Tuning a nanobody against a HIT family protein

The target is a HIT family protein from Candidatus Saccharibacteria bacterium oral taxon 488, and the sequence used here may cover just one domain.

Target sequence: MAVLDKNQCYLGKSFITLRQHKETLSDLDEVDWAELYQVIRQLEQAVKEAFGADVCNWECLMNNAVKAGQPTHVHWHLYPRYLGGATFAGEEFPDPKWPRHLEDAVHMVGDEIFREIMQALRSRLAGD

The binder is a 116-residue nanobody that starts as: QVQLVESGGGLVQPRGSLRLSCAASGFTLRDYFASWYRQAPGKEREMVSTIDYFGDYKNYSDSVKGRFTISRDNAKNTVYLHMNSLKPEDTAVYYCNAPSPDSYPWGQGTQVTVSS

This is the structural model for those sequences.
Amino acid sequence: MAVLDKNQCYLGKSFITLRQHKETLSDLDEVDWAELYQVIRQLEQAVKEAFGADVCNWECLMNNAVKAGQPTHVHWHLYPRYLGGATFAGEEFPDPKWPRHLEDAVHMVGDEIFREIMQALRSRLAGD
Amino acid sequence: QVQLVESGGGLVQPRGSLRLSCAASGFTLRDYFASWYRQAPGKEREMVSTIDYFGDYKNYSDSVKGRFTISRDNAKNTVYLHMNSLKPEDTAVYYCNAPSPDSYPWGQGTQVTVSS
Repeated sequence: MAVLDKNQCYLGKSFITLRQHKETLSDLDEVDWAELYQVIRQLEQAVKEAFGADVCNWECLMNNAVKAGQPTHVHWHLYPRYLGGATFAGEEFPDPKWPRHLEDAVHMVGDEIFREIMQALRSRLAGD
Repeated sequence: QVQLVESGGGLVQPRGSLRLSCAASGFTLRDYFASWYRQAPGKEREMVSTIDYFGDYKNYSDSVKGRFTISRDNAKNTVYLHMNSLKPEDTAVYYCNAPSPDSYPWGQGTQVTVSS
């Protein structure tokens, strides 16, 4: 299942979570991997078609849950990247350090623009 | 201190109803996609239902679709699970979760027991 990130420092920045709670990647079974495979394929195509993403970077990070004293939960971050930045709903989404990752960058949008971003992705995702 | 607290569990007869609540403190639940999971004895914790930031998109597992309804009241910083037509198979500890990129808070859970 794909969830749009509140921080839109990259337009379409999202994360994926699975229906089963798993604490580590080695705990995933074939059903979990099949779910992940389908969501990755659909979400990469969606950000490309909706926003013109040039490439998608992915990472799986669990260290903040440990720091917070919470159980880890397997999830993946999607960072769509844009060679010349992107524009959507009249707002600019620069990618100024390309090809480097933006460390600690924050780009919050208003509820109307956030809902438009979410709707643009959902209209391109099969099944939700 | 980020916390989620589930409540509303209990013992209920088959075909009965319950409403679970998940109250957030230390953060604004409005900023998070919210989920209900459940863990039956001897099984892994599984997703039951999800609700997006605005309540526009809701998802349900096949086992609860048509019987359970998720909702949110962002003014009360709370997410609900209305459970109808309960079955013995719904017996589990129910957990809410507000998954975010940096933190994945879980509540301590509330027990739902459907007697046979």

The site combines strand residues such as Met1, Val3 and Phe15, loops carrying His21, His73 and His75, and a helical face running from Asp111 to Arg122. Both chains are numbered sequentially, without an antibody numbering scheme.

Every structure and effect here is computed, and none has been confirmed by experiment. Each candidate makes one mutation in the nanobody and is compared with the baseline, the best design up to that point.

Problem: The nanobody's Phe54, in CDR2, rests against Asp111, Phe114, Arg115 and Met118 on the target helix. How is binding affected by Phe54 to Ile?

Solution: Negatively, the prediction says. Isoleucine keeps only the target's Phe114 and Arg115, and other contacts shift around the interface. It is hydrophobic too, but probably cannot cover as much helix as a flat ring.

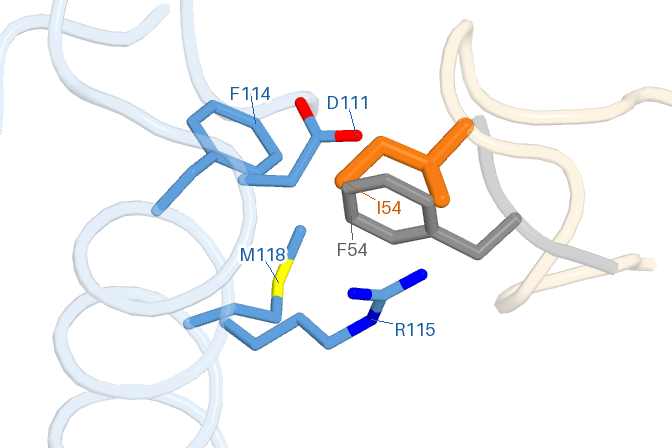
Phe54 to Ile, with the old side chain gray, the new one orange, and target residues Asp111, Phe114, Arg115 and Met118 blue. Dashes in these pictures mark polar contacts in a single prediction; the description keeps to bonds found in a majority of the models.

Problem: Thr50 in CDR2 touches the target's Met1. Is the Thr50 to Ser variant worth synthesizing for tighter binding?

Solution: Probably not, as predicted binding looks unchanged. Serine still reaches Met1, which suggests that threonine's extra methyl group adds little.

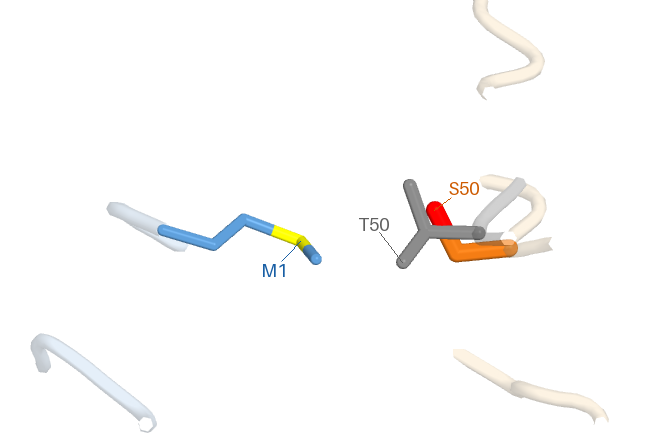
Thr50 to Ser beside the target's Met1.

Problem: Tyr53 in CDR2 lies against the target's Val3, Lys6 and Phe114 and hydrogen bonds to the backbone of its Leu4. Is Tyr53 to Phe likely to hurt the interaction?

Solution: Yes, it is expected to hurt. Of those partners, only Phe114 remains. Removing the hydroxyl removes the hydrogen bond, which may also be what holds the ring against the target's first few residues.

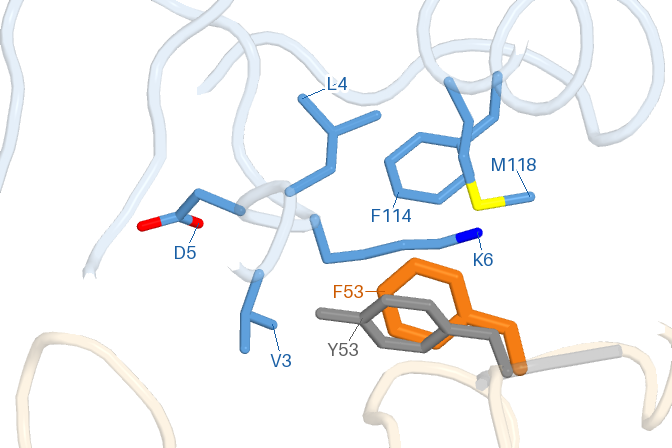
Tyr53 to Phe among target residues including Val3, Leu4, Lys6 and Phe114.

Problem: Pro101 in CDR3 sits against the target's Phe15. After Pro101 to Leu, does binding go down?

Solution: No, it is predicted to stay level. Leucine finds no lasting partner, but the nanobody's neighboring Ser100 now meets Phe15, perhaps making up the difference. The baseline keeps its proline.

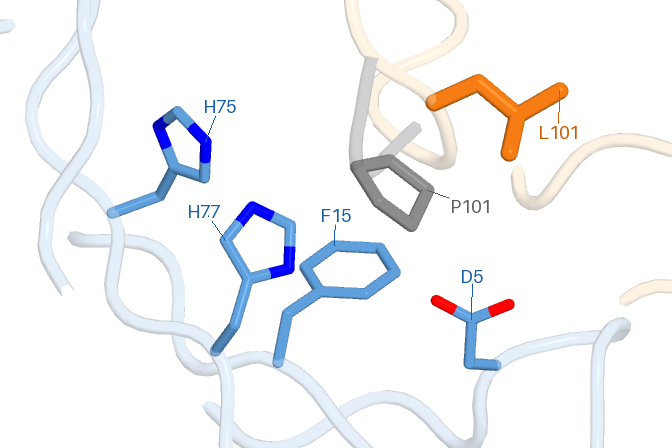
Pro101 to Leu near the target's Asp5, Phe15, His75 and His77.

Problem: Pro99, also in CDR3, leans on the same target ring, Phe15. Does Pro99 to Ala make this a weaker binder?

Solution: No, a stronger one by prediction, and Ala99 joins the baseline. Alanine keeps the Phe15 contact. The nanobody's Tyr37 gains contact with the target's His21, while its Arg30 loses a salt bridge to Asp111. Releasing proline's backbone constraint may let the loop settle more comfortably.

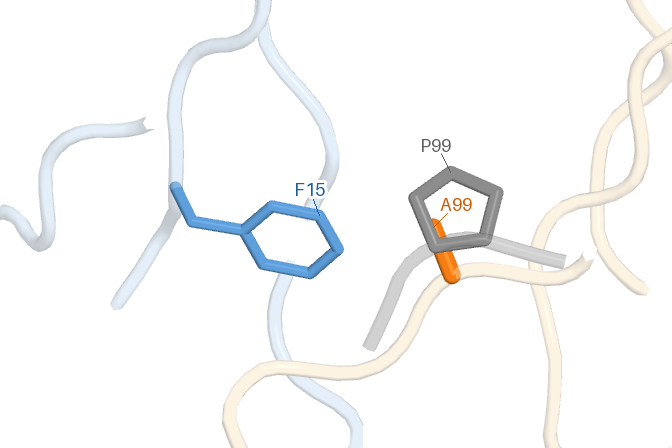
Pro99 to Ala next to the target's Phe15.

Problem: In the new baseline, Tyr53 still touches the target's Val3, Lys6 and Phe114 and bonds to the Leu4 backbone. Does the nanobody bind better with Tyr53 to Phe in this setting?

Solution: No, predicted binding is worse again. This time the ring keeps all three packing partners, yet the hydrogen bond is gone, and salt bridges gained elsewhere do not rescue the candidate. Together, the two attempts point to the hydroxyl as the valuable feature.

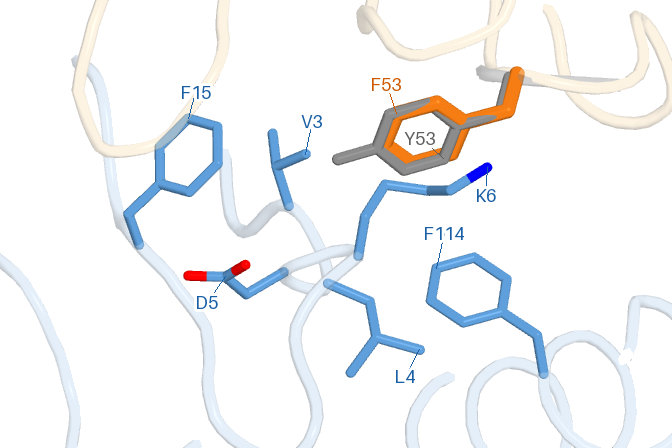
Tyr53 to Phe on the Ala99 baseline, near the target's Val3, Leu4, Lys6 and Phe114.

Problem: Tyr57 in CDR2 now lies across Met118 and Arg122 on the target helix. What does Tyr57 to Pro do to binding?

Solution: The predicted effect is negative. Proline holds no consistent contact with the target, and the nanobody's Lys58 ends up near the target's Arg122, another positive charge. Lost packing, repulsion and a constrained backbone could all contribute.

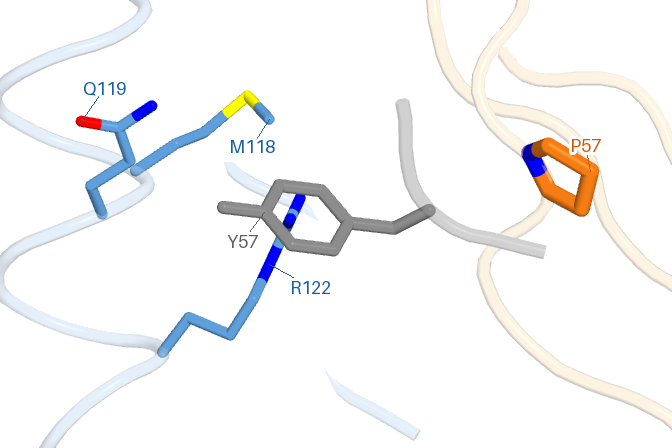
Tyr57 to Pro beside the target's Met118, Gln119 and Arg122.

Problem: Back at Thr50, whose partner is the target's Met1, is Thr50 to Ile worth making?

Solution: No, it is predicted to bind worse. Isoleucine still touches Met1, but the nanobody's Tyr57 loses the target's Met118. A larger side chain branched close to the backbone may nudge CDR2 out of place.

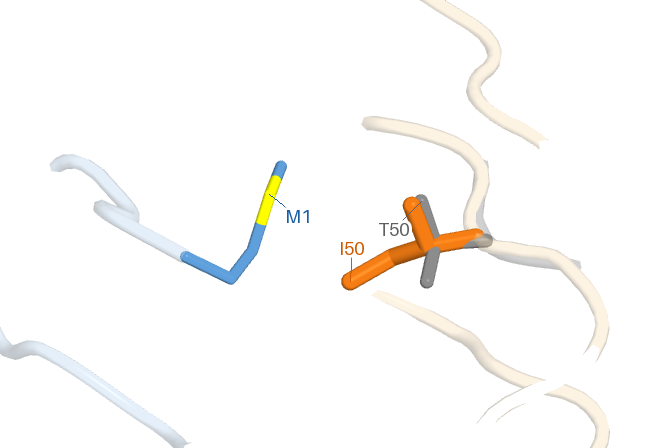
Thr50 to Ile beside the target's Met1.

Problem: Ser100 in CDR3 only grazes the target's Phe15. Would Ser100 to Thr harm the interaction?

Solution: Yes, the prediction is that it would. Threonine makes the same faint contact, and the nanobody even gains a few elsewhere, so the contacts do not explain the decline.

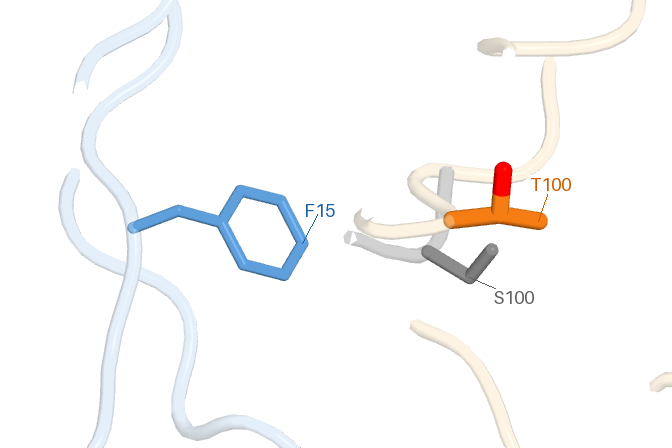
Ser100 to Thr near the target's Phe15.

Problem: Asp52 in CDR2 just brushes the target's Met118. Does binding drop after Asp52 to Lys?

Solution: Yes, predicted binding falls sharply. The candidate has no reliably modelled position on the target, so there are no new contacts to interpret. A long, positive side chain may be unwelcome near the target's Arg122, or the aspartate may help shape CDR2.

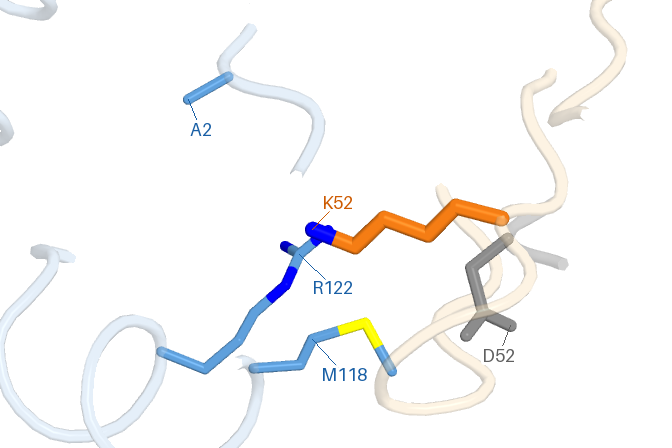
Asp52 to Lys, with the variant laid onto the baseline's pose near the target's Ala2, Met118 and Arg122.

Problem: Pro101 now contacts both Asp5 and Phe15 of the target. Does Pro101 to Ala weaken the binder?

Solution: No, it is predicted to strengthen it, and Ala101 is carried forward alongside Ala99. Alanine only lightly touches the target's Asp5, Phe15, His75 and His77. Since leucine brings no gain on the earlier baseline, the benefit may come from pairing a freer backbone with a small side chain.

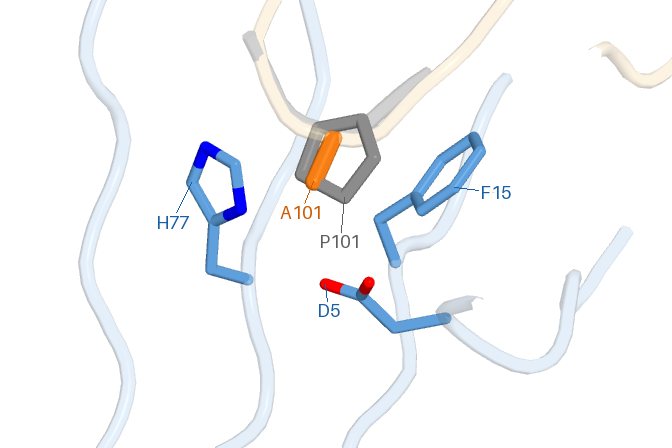
Pro101 to Ala near the target's Asp5, Phe15 and His77.

Problem: That new Ala101 skims the target's Asp5, Phe15, His75 and His77. Does the nanobody bind better with Ala101 to Val?

Solution: No, it is expected to bind worse. Valine presses against Asp5 alone. Its branched, hydrophobic side chain is a poor match for a charged residue and may keep the loop from sitting as close to Phe15.

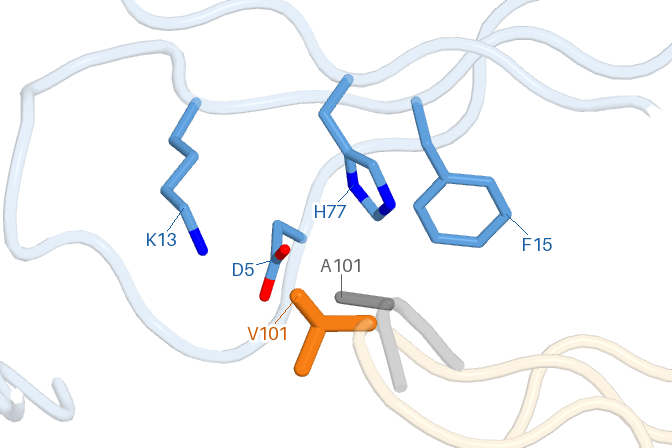
Ala101 to Val among the target's Asp5, Lys13, Phe15 and His77.

Problem: Phe54 still covers the target's Asp111, Phe114, Arg115 and Met118. How does binding respond to Phe54 to Glu?

Solution: Negatively, according to the prediction. Glutamate could in principle pair with Arg115, but it forms no stable contact at all. As with isoleucine, the likely cost is the missing ring, here compounded by a negative charge near the target's Asp111.

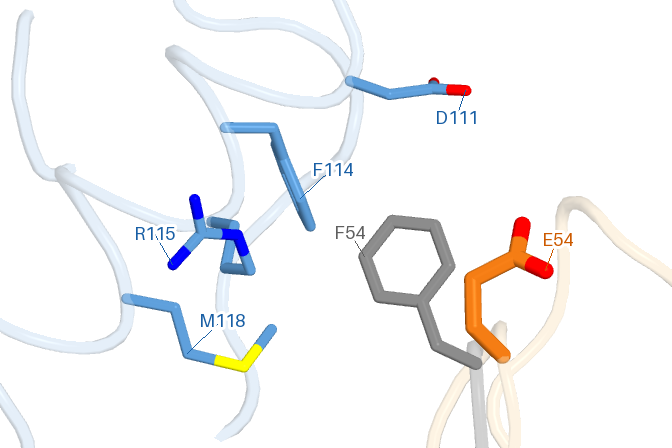
Phe54 to Glu facing the target's Asp111, Phe114, Arg115 and Met118.

Problem: Thr50 remains in contact with the target's Met1. Is Thr50 to Met worth synthesizing?

Solution: Probably not, since computed binding is about the same. The Met1 contact survives. The nanobody's Asn59 gains a hydrogen bond to the target's Arg19, its Tyr37 loses one to Leu18, and its Tyr104 changes partners. Flexible methionine may fit where stiffer isoleucine struggles, but threonine stays.

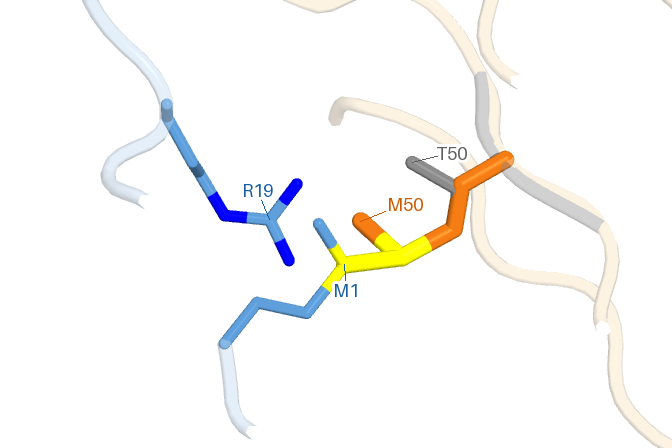
Thr50 to Met near the target's Met1 and Arg19.

Problem: Tyr104 in CDR3 packs against the target's Phe15, Thr17, His73 and His75. Is Tyr104 to Met likely to damage the interaction?

Solution: No, it is predicted to help, and Met104 enters the baseline. Methionine keeps just Phe15 and His75. A pliable hydrophobic chain may fit against those rings better than a rigid tyrosine does, even with fewer partners.

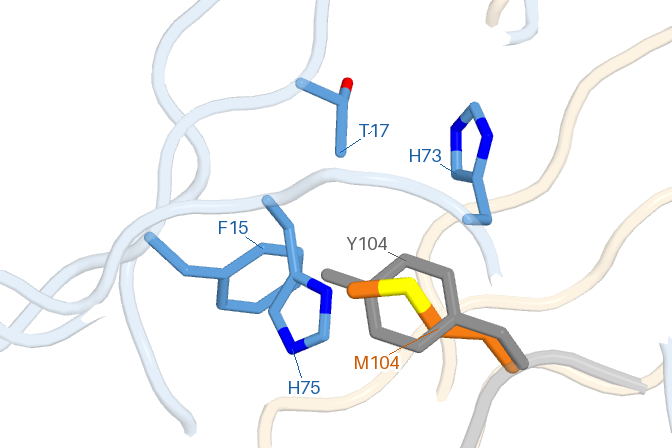
Tyr104 to Met among the target's Phe15, Thr17, His73 and His75.

Problem: Phe33 in CDR1 contacts the target's Met1 and Val3. Does binding fall with Phe33 to Asn?

Solution: No, it holds level in the prediction. Asparagine keeps Val3 and gives up Met1, while the nanobody's Tyr37 gains a hydrogen bond to the target's His73. The ring seems dispensable here, but with no gain, the baseline retains it.

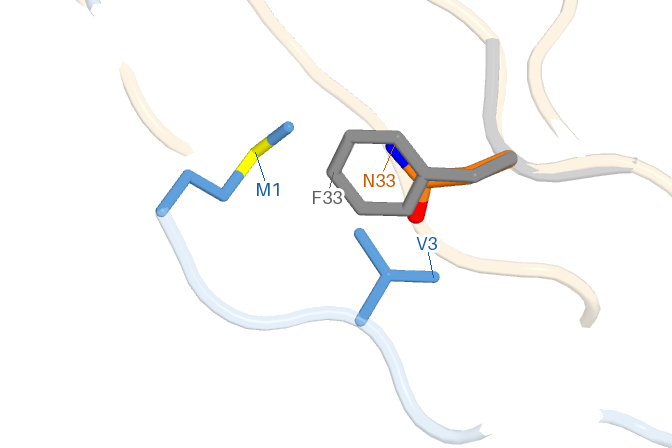
Phe33 to Asn beside the target's Met1 and Val3.

Problem: Asp52 has had only a glancing contact with the target's Met118. Does Asp52 to Ile make a weaker binder?

Solution: Yes, far weaker by prediction. Isoleucine merely grazes the target's Arg122, and so small a change in contacts cannot explain the drop. With both a positive and a neutral replacement faring so poorly, aspartate may be supporting the shape of CDR2 or offsetting nearby positive charge.

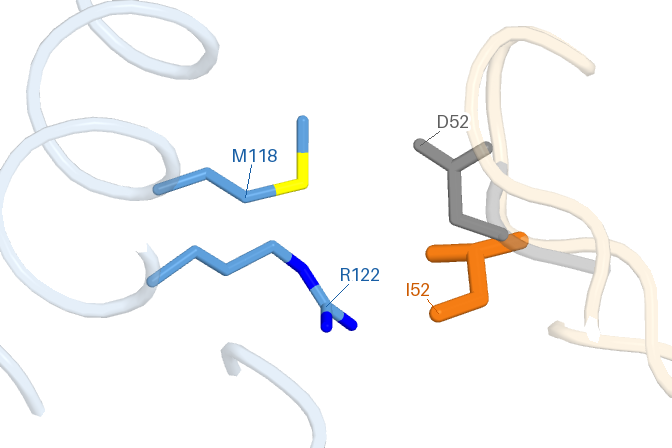
Asp52 to Ile near the target's Met118 and Arg122.

The best design overall carries three CDR3 mutations: Pro99 to Ala, Pro101 to Ala and Tyr104 to Met. It is predicted to bind far better than the starting nanobody, with a confidently modelled interface in which all three new side chains rest on the target's Phe15.

Final sequence: QVQLVESGGGLVQPRGSLRLSCAASGFTLRDYFASWYRQAPGKEREMVSTIDYFGDYKNYSDSVKGRFTISRDNAKNTVYLHMNSLKPEDTAVYYCNAASADSMPWGQGTQVTVSS

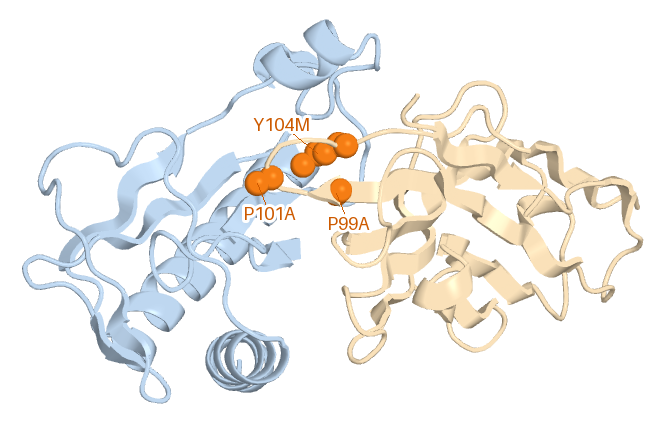
The whole final complex, with the target pale blue, the nanobody pale orange and the side chains that differ from the start as orange spheres.

So what does this target want? Around its Phe15, the predictions favor small or flexible nanobody side chains: alanine at 99 and 101, serine at 100 and methionine at 104. They disfavor the branched threonine at 100 and valine at 101.

In CDR2, they favor keeping the aromatic residues. Phe54 covers the target helix, Tyr57 reaches its Met118 and Arg122, and Tyr53 needs its hydroxyl for the Leu4 backbone. Replacing Asp52 is the costliest move tried, despite how little it touches. Position 50 tolerates serine or methionine but not isoleucine, and position 33 accepts asparagine.

The rest of the modelled interface includes salt bridges from the nanobody's Arg30 and Asp56 to the target's Asp111 and Arg115, and framework contacts from Tyr37, Arg45, Met47 and Trp106 to the target's loops. None of these is mutated here, so their individual worth is untested. Overall, the predictions favor preserving CDR2 while giving CDR3 less bulk and more freedom.